# Substitutions in a nanobody designed against molybdopterin synthase

The target was the bacterial molybdopterin synthase catalytic subunit.

Target sequence: MVIVSKDPIDPATMFEKIEKSRGGSVLLHYAVVKQKVGSSVSEGIHFERVGDMEGELSAISSDMKRQWDIEDVLLVRRTGTLELGDIISLVAVSSPSSKDAFEACRHGLERLKGMKTITKAERFL

Starting nanobody, numbered sequentially: QVQLQESGGGLVQAGGSLRLSCAASGTIYSITLMGWYRQAPGKERELVASIRDDGSIYYADSVKGRFTISRDNAKNTVYLQMNSLKPEDTAVYYCAVIARLSPDDDFNYLYWGQGTQVTVSS

Computed backbone of the complex, before any changes:
Amino acid sequence: MVIVSKDPIDPATMFEKIEKSRGGSVLLHYAVVKQKVGSSVSEGIHFERVGDMEGELSAISSDMKRQWDIEDVLLVRRTGTLELGDIISLVAVSSPSSKDAFEACRHGLERLKGMKTITKAERFL
Amino acid sequence: QVQLQESGGGLVQAGGSLRLSCAASGTIYSITLMGWYRQAPGKERELVASIRDDGSIYYADSVKGRFTISRDNAKNTVYLQMNSLKPEDTAVYYCAVIARLSPDDDFNYLYWGQGTQVTVSS
């Protein structure tokens, strides 16, 4: 499942969205907005859609399922203006193998950081 | 730092054509993306078309086959050729540019044009 959200990502609802009937490991990684060194927190960070985000996320999910023994993948990416502590993204995987879960999650994170259909911008007043 | 100069909007009959242009000037190291967004009254702003520095192009489904985006890198200018215009294309069209301002700065900055009105009458 892939989700592009304009609304805040709520961690309380994410674990139940992951298919895990085979058992084993479930791994969830949340990227969170941090304070920039030497900058004002009041400026925030903006993520703008600049292409087909759902298509790119779907391709990443398919590659993760193809390369490792993965039962389910959940990718969530937040758009819009974010404040300190807001969740940027979720990469979640379920697998009967903890090794495969960690390797696939790392791959998913690297791919999310390299996405071309969304871009980060520093806000200007 | 960066100024966007938009032109080409106006009133046109259904089936007609318009060409929007947007020139970016100022302190620019590189332009990662140029694009057109639109906002109709009471609706959220939507991405219409974008073109990246690697030449990759995106179109919204509602405009595929009718709109063409192009850029002139020497002039830092993006164009939107709008053909076979429909009343549902009526909106304020915004140019957007994503740029790096210095080779020593990893930050991308998003600039918006002031918007240009496109009105398509039936």

All structures and binding effects were computed, and none was tested experimentally.

## Trial 1: D106E and Y109N

In the binder's CDR3, Y109 lay against target F124, while D106 had no stable contact. Predicted affinity was higher, and the variant became the parent for further substitutions.

The pose shifted, leaving N109 grazing target E122. Binder I98, L110 and W112 gained contacts with target V50, T119 and F124, respectively, while binder F107 and N108 lost theirs with E122. This repacking may explain the gain, although neither substitution was isolated.

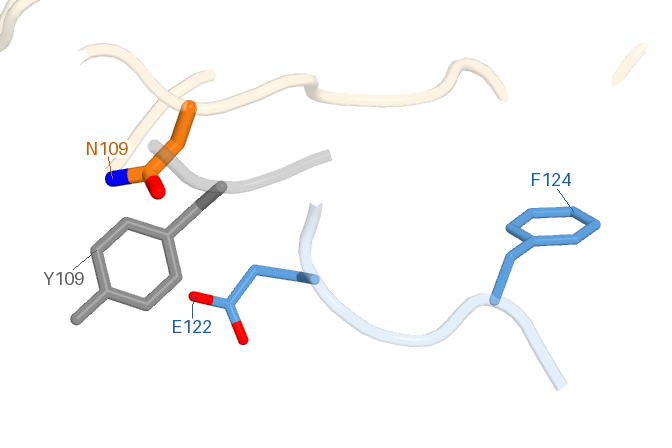
Y109N near target E122 and F124, with the old side chain gray, the new one orange and target residues blue. Dashes in these pictures mark polar contacts in a single prediction; the text counts only contacts that most of the models share.

## Trial 2: S56T

Binder S56, in CDR2, made no persistent target contact. Threonine raised predicted affinity and was kept. T56 was equally unengaged, and binder L47 lost contact with target G51, so the contacts did not explain the improvement.

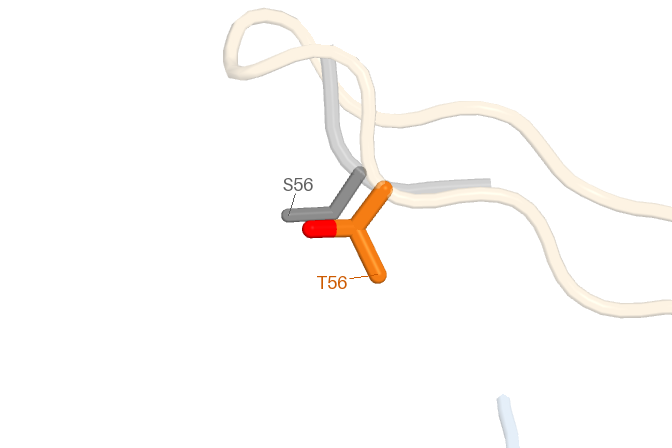
S56T, with no target residue near enough to draw.

## Trial 3: S50L and Y58F

In CDR2, S50 hydrogen-bonded to the backbone of target V50, and Y58 rested against target G51 and D52. Predicted affinity was far lower, and the parent stood.

F58 preserved the ring's contacts, whereas L50 replaced the hydrogen bond with nonpolar packing. Leaving a backbone group without its partner was a plausible cost, but the missing tyrosine hydroxyl could also have mattered.

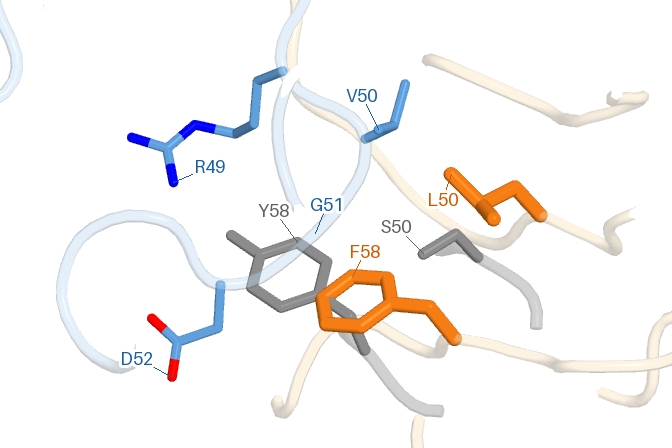
S50L and Y58F beside target R49, V50, G51 and D52.

## Trial 4: L33Q and I98V

L33 in CDR1 and I98 in CDR3 both contacted target V50, and I98 also reached target T119. The pair lowered predicted affinity and was dropped.

Q33 stayed against V50 and hydrogen-bonded to its backbone, V98 retained only T119, and binder L110 gained a backbone hydrogen bond with target K120. The new bonds perhaps failed to offset poorer hydrophobic cover around V50.

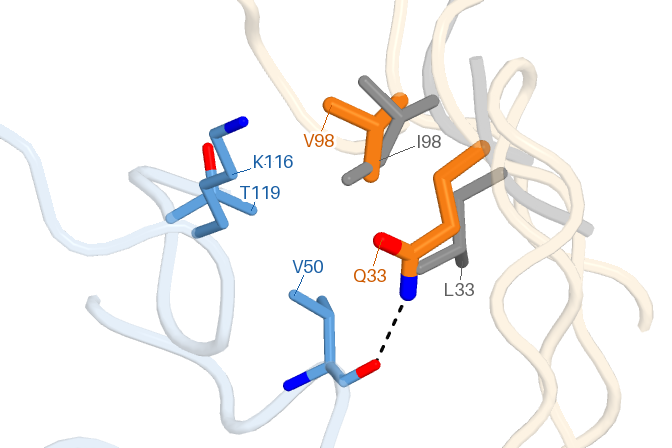
L33Q and I98V with target V50, K116 and T119.

## Trial 5: R52K and Y58R

R52 in CDR2 hydrogen-bonded to the backbone of target K116, while binder Y58 covered target G51 and D52. The variant was discarded with much lower predicted affinity. It could not be placed reliably on the target, so lysine's shorter reach and the loss of the aromatic ring remained only candidate causes.

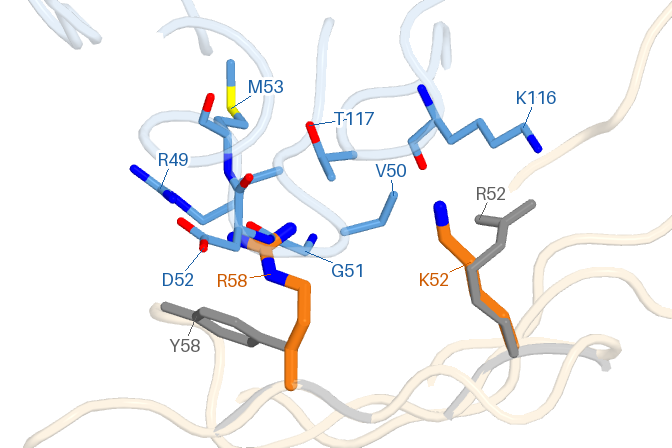
R52K and Y58R overlaid on the parent's pose, near target R49 to M53, K116 and T117.

## Trial 6: I98V and F107P

Within CDR3, I98 touched target V50 and T119, whereas F107 no longer had a stable partner. Predicted affinity rose, and both substitutions were carried forward.

V98 only brushed those residues, and P107 made no lasting contact. Binder E44 and R52 gained packing against target K6 and K116, respectively, and the backbone bond between binder L110 and target K120 appeared again. Since trial 4 shared both I98V and that bond, neither guaranteed improvement. Proline may have helped by restricting the loop's flexibility.

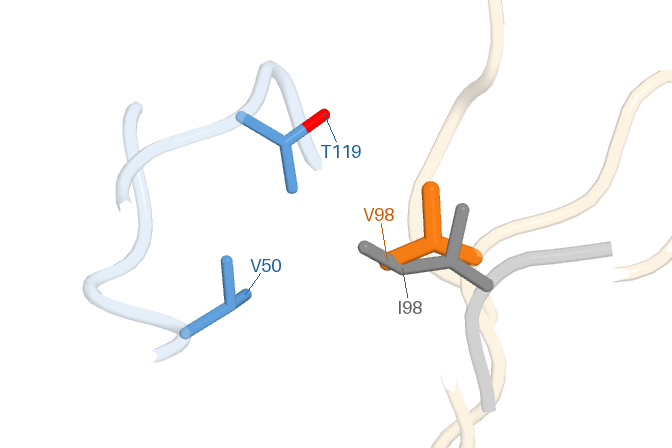
I98V beside target V50 and T119.

## Trial 7: Y58H and L110Y

Binder Y58 sat against target G51 and D52. L110, in CDR3, nestled among target E48, T119 and A121, with its backbone hydrogen-bonded to those of K120 and E122. Predicted affinity fell sharply, and the parent was retained.

No reliable pose emerged. Tyrosine may have been too bulky for the leucine's site, or histidine too small and polar to replace Y58.

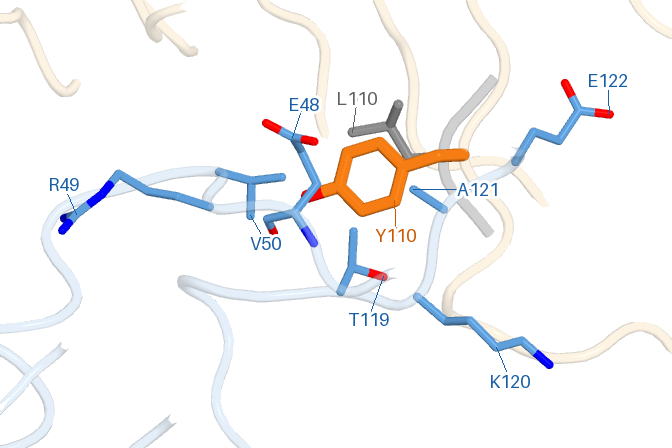
L110Y superimposed on the parent's pose, with target E48 to V50 and T119 to E122.

## Trial 8: N108D

N108 in CDR3 made only glancing contact with target T119 and K120. Predicted affinity was essentially unchanged, and the substitution was not adopted. D108 remained just as peripheral, apparently too loosely engaged for its negative charge to benefit from the target lysine.

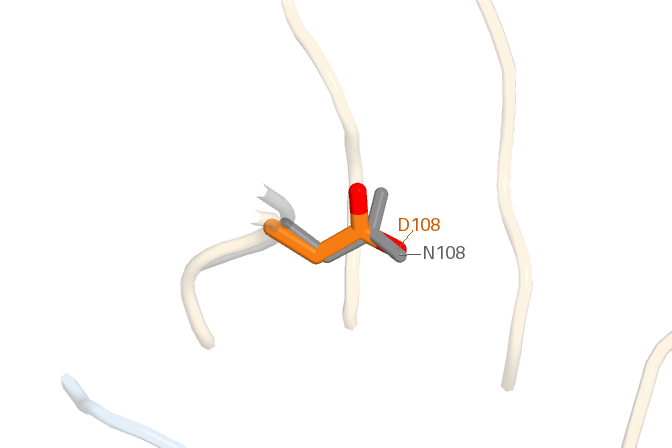
N108D, with no target residue within drawing range.

## Trial 9: V98T and Y111V

In CDR3, V98 lightly touched target V50 and T119, and Y111 leaned on target E122. The pair left predicted affinity about level, so the parent stayed.

T98 grazed T119 and V111 grazed E122. Binder N109 gained packing against target K120 and E122 and a hydrogen bond to the latter, while binder L110 lost target T119. These gains and losses may have cancelled.

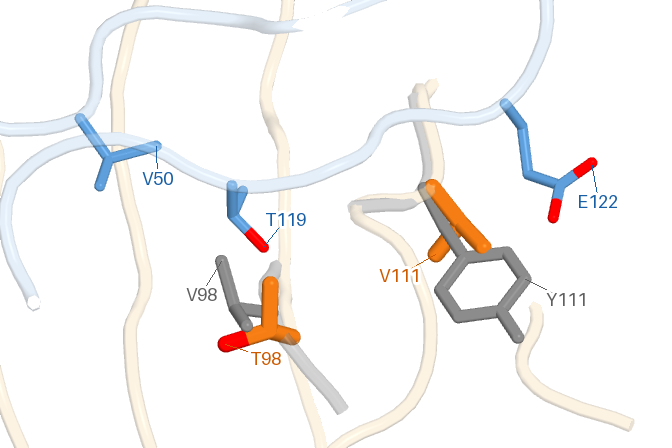
V98T and Y111V with target V50, T119 and E122.

## Trial 10: R52E and D54Y

Binder R52 lay along target K116 and hydrogen-bonded to its backbone; its CDR2 neighbor D54 had no regular partner. Much lower predicted affinity ruled out the pair.

Neither new residue held a target contact. Glutamate cannot donate a hydrogen bond to a backbone carbonyl as arginine can, which probably contributed, although an effect of D54Y could not be excluded.

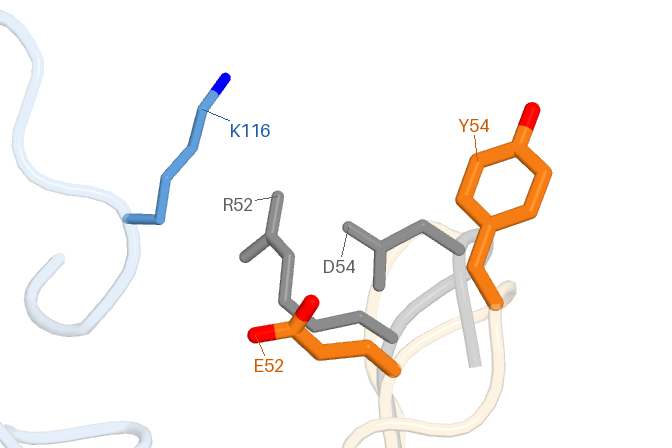
R52E and D54Y with target K116.

## Trial 11: S50G and L110G

Binder S50 bonded to the backbone of target V50, and binder L110 engaged target E48 and T119 to E122. With both glycines, predicted affinity was far lower, and neither was kept.

The binding orientation became uncertain. Removing the hydroxyl and the leucine side chain presumably cost hydrogen bonding and packing, and may have loosened the backbone.

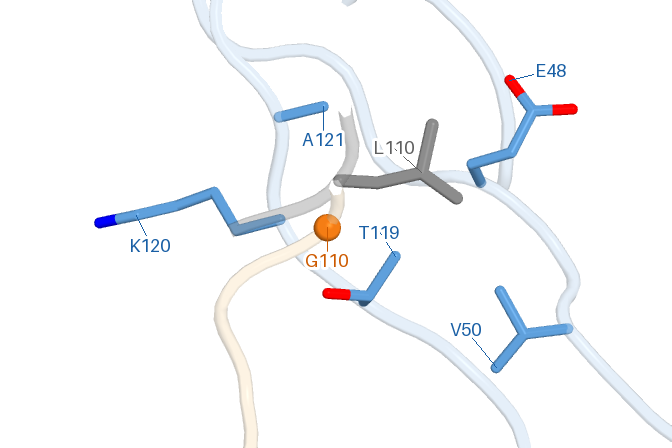
L110G with target E48, V50, T119, K120 and A121.

## Trial 12: Y58F and L110S

Binder Y58 contacted target G51 and D52, while the side chain of binder L110 met target E48, T119 and A121. Predicted affinity dropped steeply, leaving the parent in place.

F58 again kept its contacts, but S110 only skimmed target T119, K120 and A121, without the backbone bonds. Binder R45 and Y94 also lost target F124, and binder Y111 lost target E122. This suggested that leucine anchored the surrounding interface, although Y58F may have shared the cost.

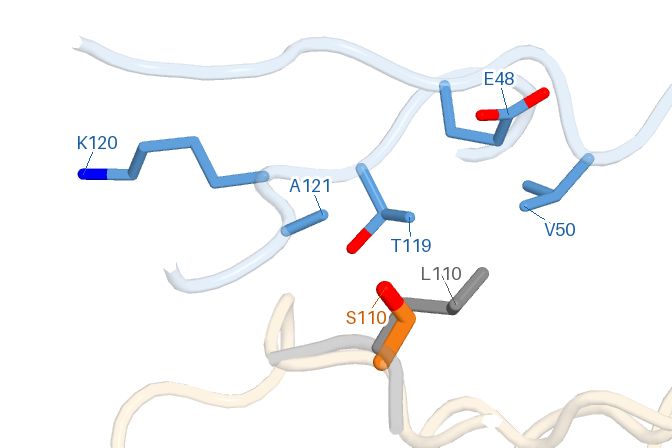
L110S with target E48, V50, T119, K120 and A121.

## Trial 13: R52Q

Binder R52 supplied both packing and a hydrogen bond at target K116. Glutamine gave lower predicted affinity and was not retained. Q52 scarcely reached K116 and lost the bond, implying that a donor here also needed arginine's length or geometry.

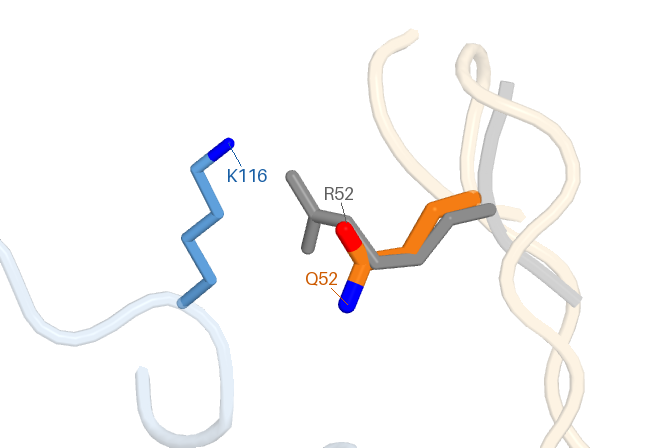
R52Q beside target K116.

## Trial 14: L33S and S50D

Binder L33 packed against target V50, whose backbone was hydrogen-bonded to binder S50. Predicted affinity was far below that of the parent, which was kept.

No dependable complex was obtained. Serine probably removed hydrophobic cover, while aspartate may have buried an unpaired charge; their effects were not separated.

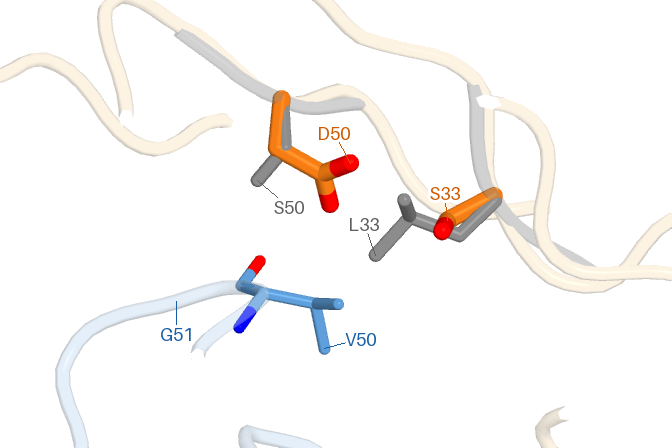
L33S and S50D mapped onto the parent's pose, beside target V50 and G51.

## Trial 15: Y58R

Binder Y58 lay across target G51 and D52. Arginine alone made predicted affinity much lower and was rejected.

The pose was again unresolved, despite the possibility of charge pairing with D52. A flat ring probably suited the exposed backbone at G51 better than a flexible, charged chain. This substitution could by itself have accounted for trial 5.

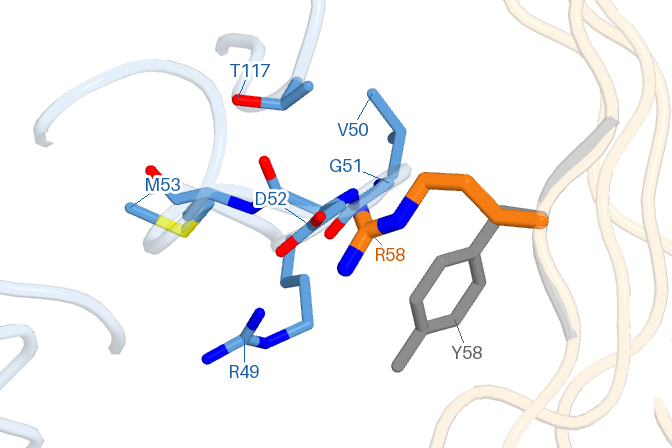
Y58R overlaid on the parent's pose, near target R49 to M53 and T117.

## Final design and target preferences

The best design came from trial 6 and carried S56T, I98V, D106E, F107P and Y109N. Its predicted affinity was far higher than at the start, and its interface was modeled with moderate confidence.

Final sequence: QVQLQESGGGLVQAGGSLRLSCAASGTIYSITLMGWYRQAPGKERELVASIRDDGTIYYADSVKGRFTISRDNAKNTVYLQMNSLKPEDTAVYYCAVVARLSPDDEPNNLYWGQGTQVTVSS

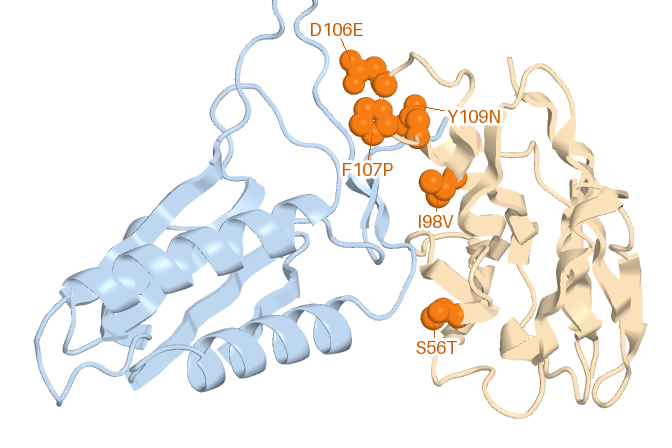
The final complex, with the target pale blue, the binder pale orange and substituted side chains as orange spheres.

The predictions favored a binder that combined hydrogen bonds to the target's backbone with close packing. Around target V50 to D52, this meant hydrophobic L33, a small hydroxyl at S50 and aromatic Y58. Target K116 suited the long donor R52, and target E48 and T119 to E122 suited aliphatic L110 with its backbone pairing.

Binder framework residues, never varied, completed the interface: E44 and R45 formed salt bridges with target K6 and E48, respectively, while Y37, L47, Y94 and W112 supplied aromatic or aliphatic packing.

The predictions most directly disfavored Y58R and R52Q. Paired substitutions also argued, less conclusively, against polar residues at binder position 33, replacing S50, and shrinking or enlarging L110. Positions 108 and 111 tolerated the changes tried, and predicted gains came from adjusting position 56 and CDR3 while preserving the central contacts.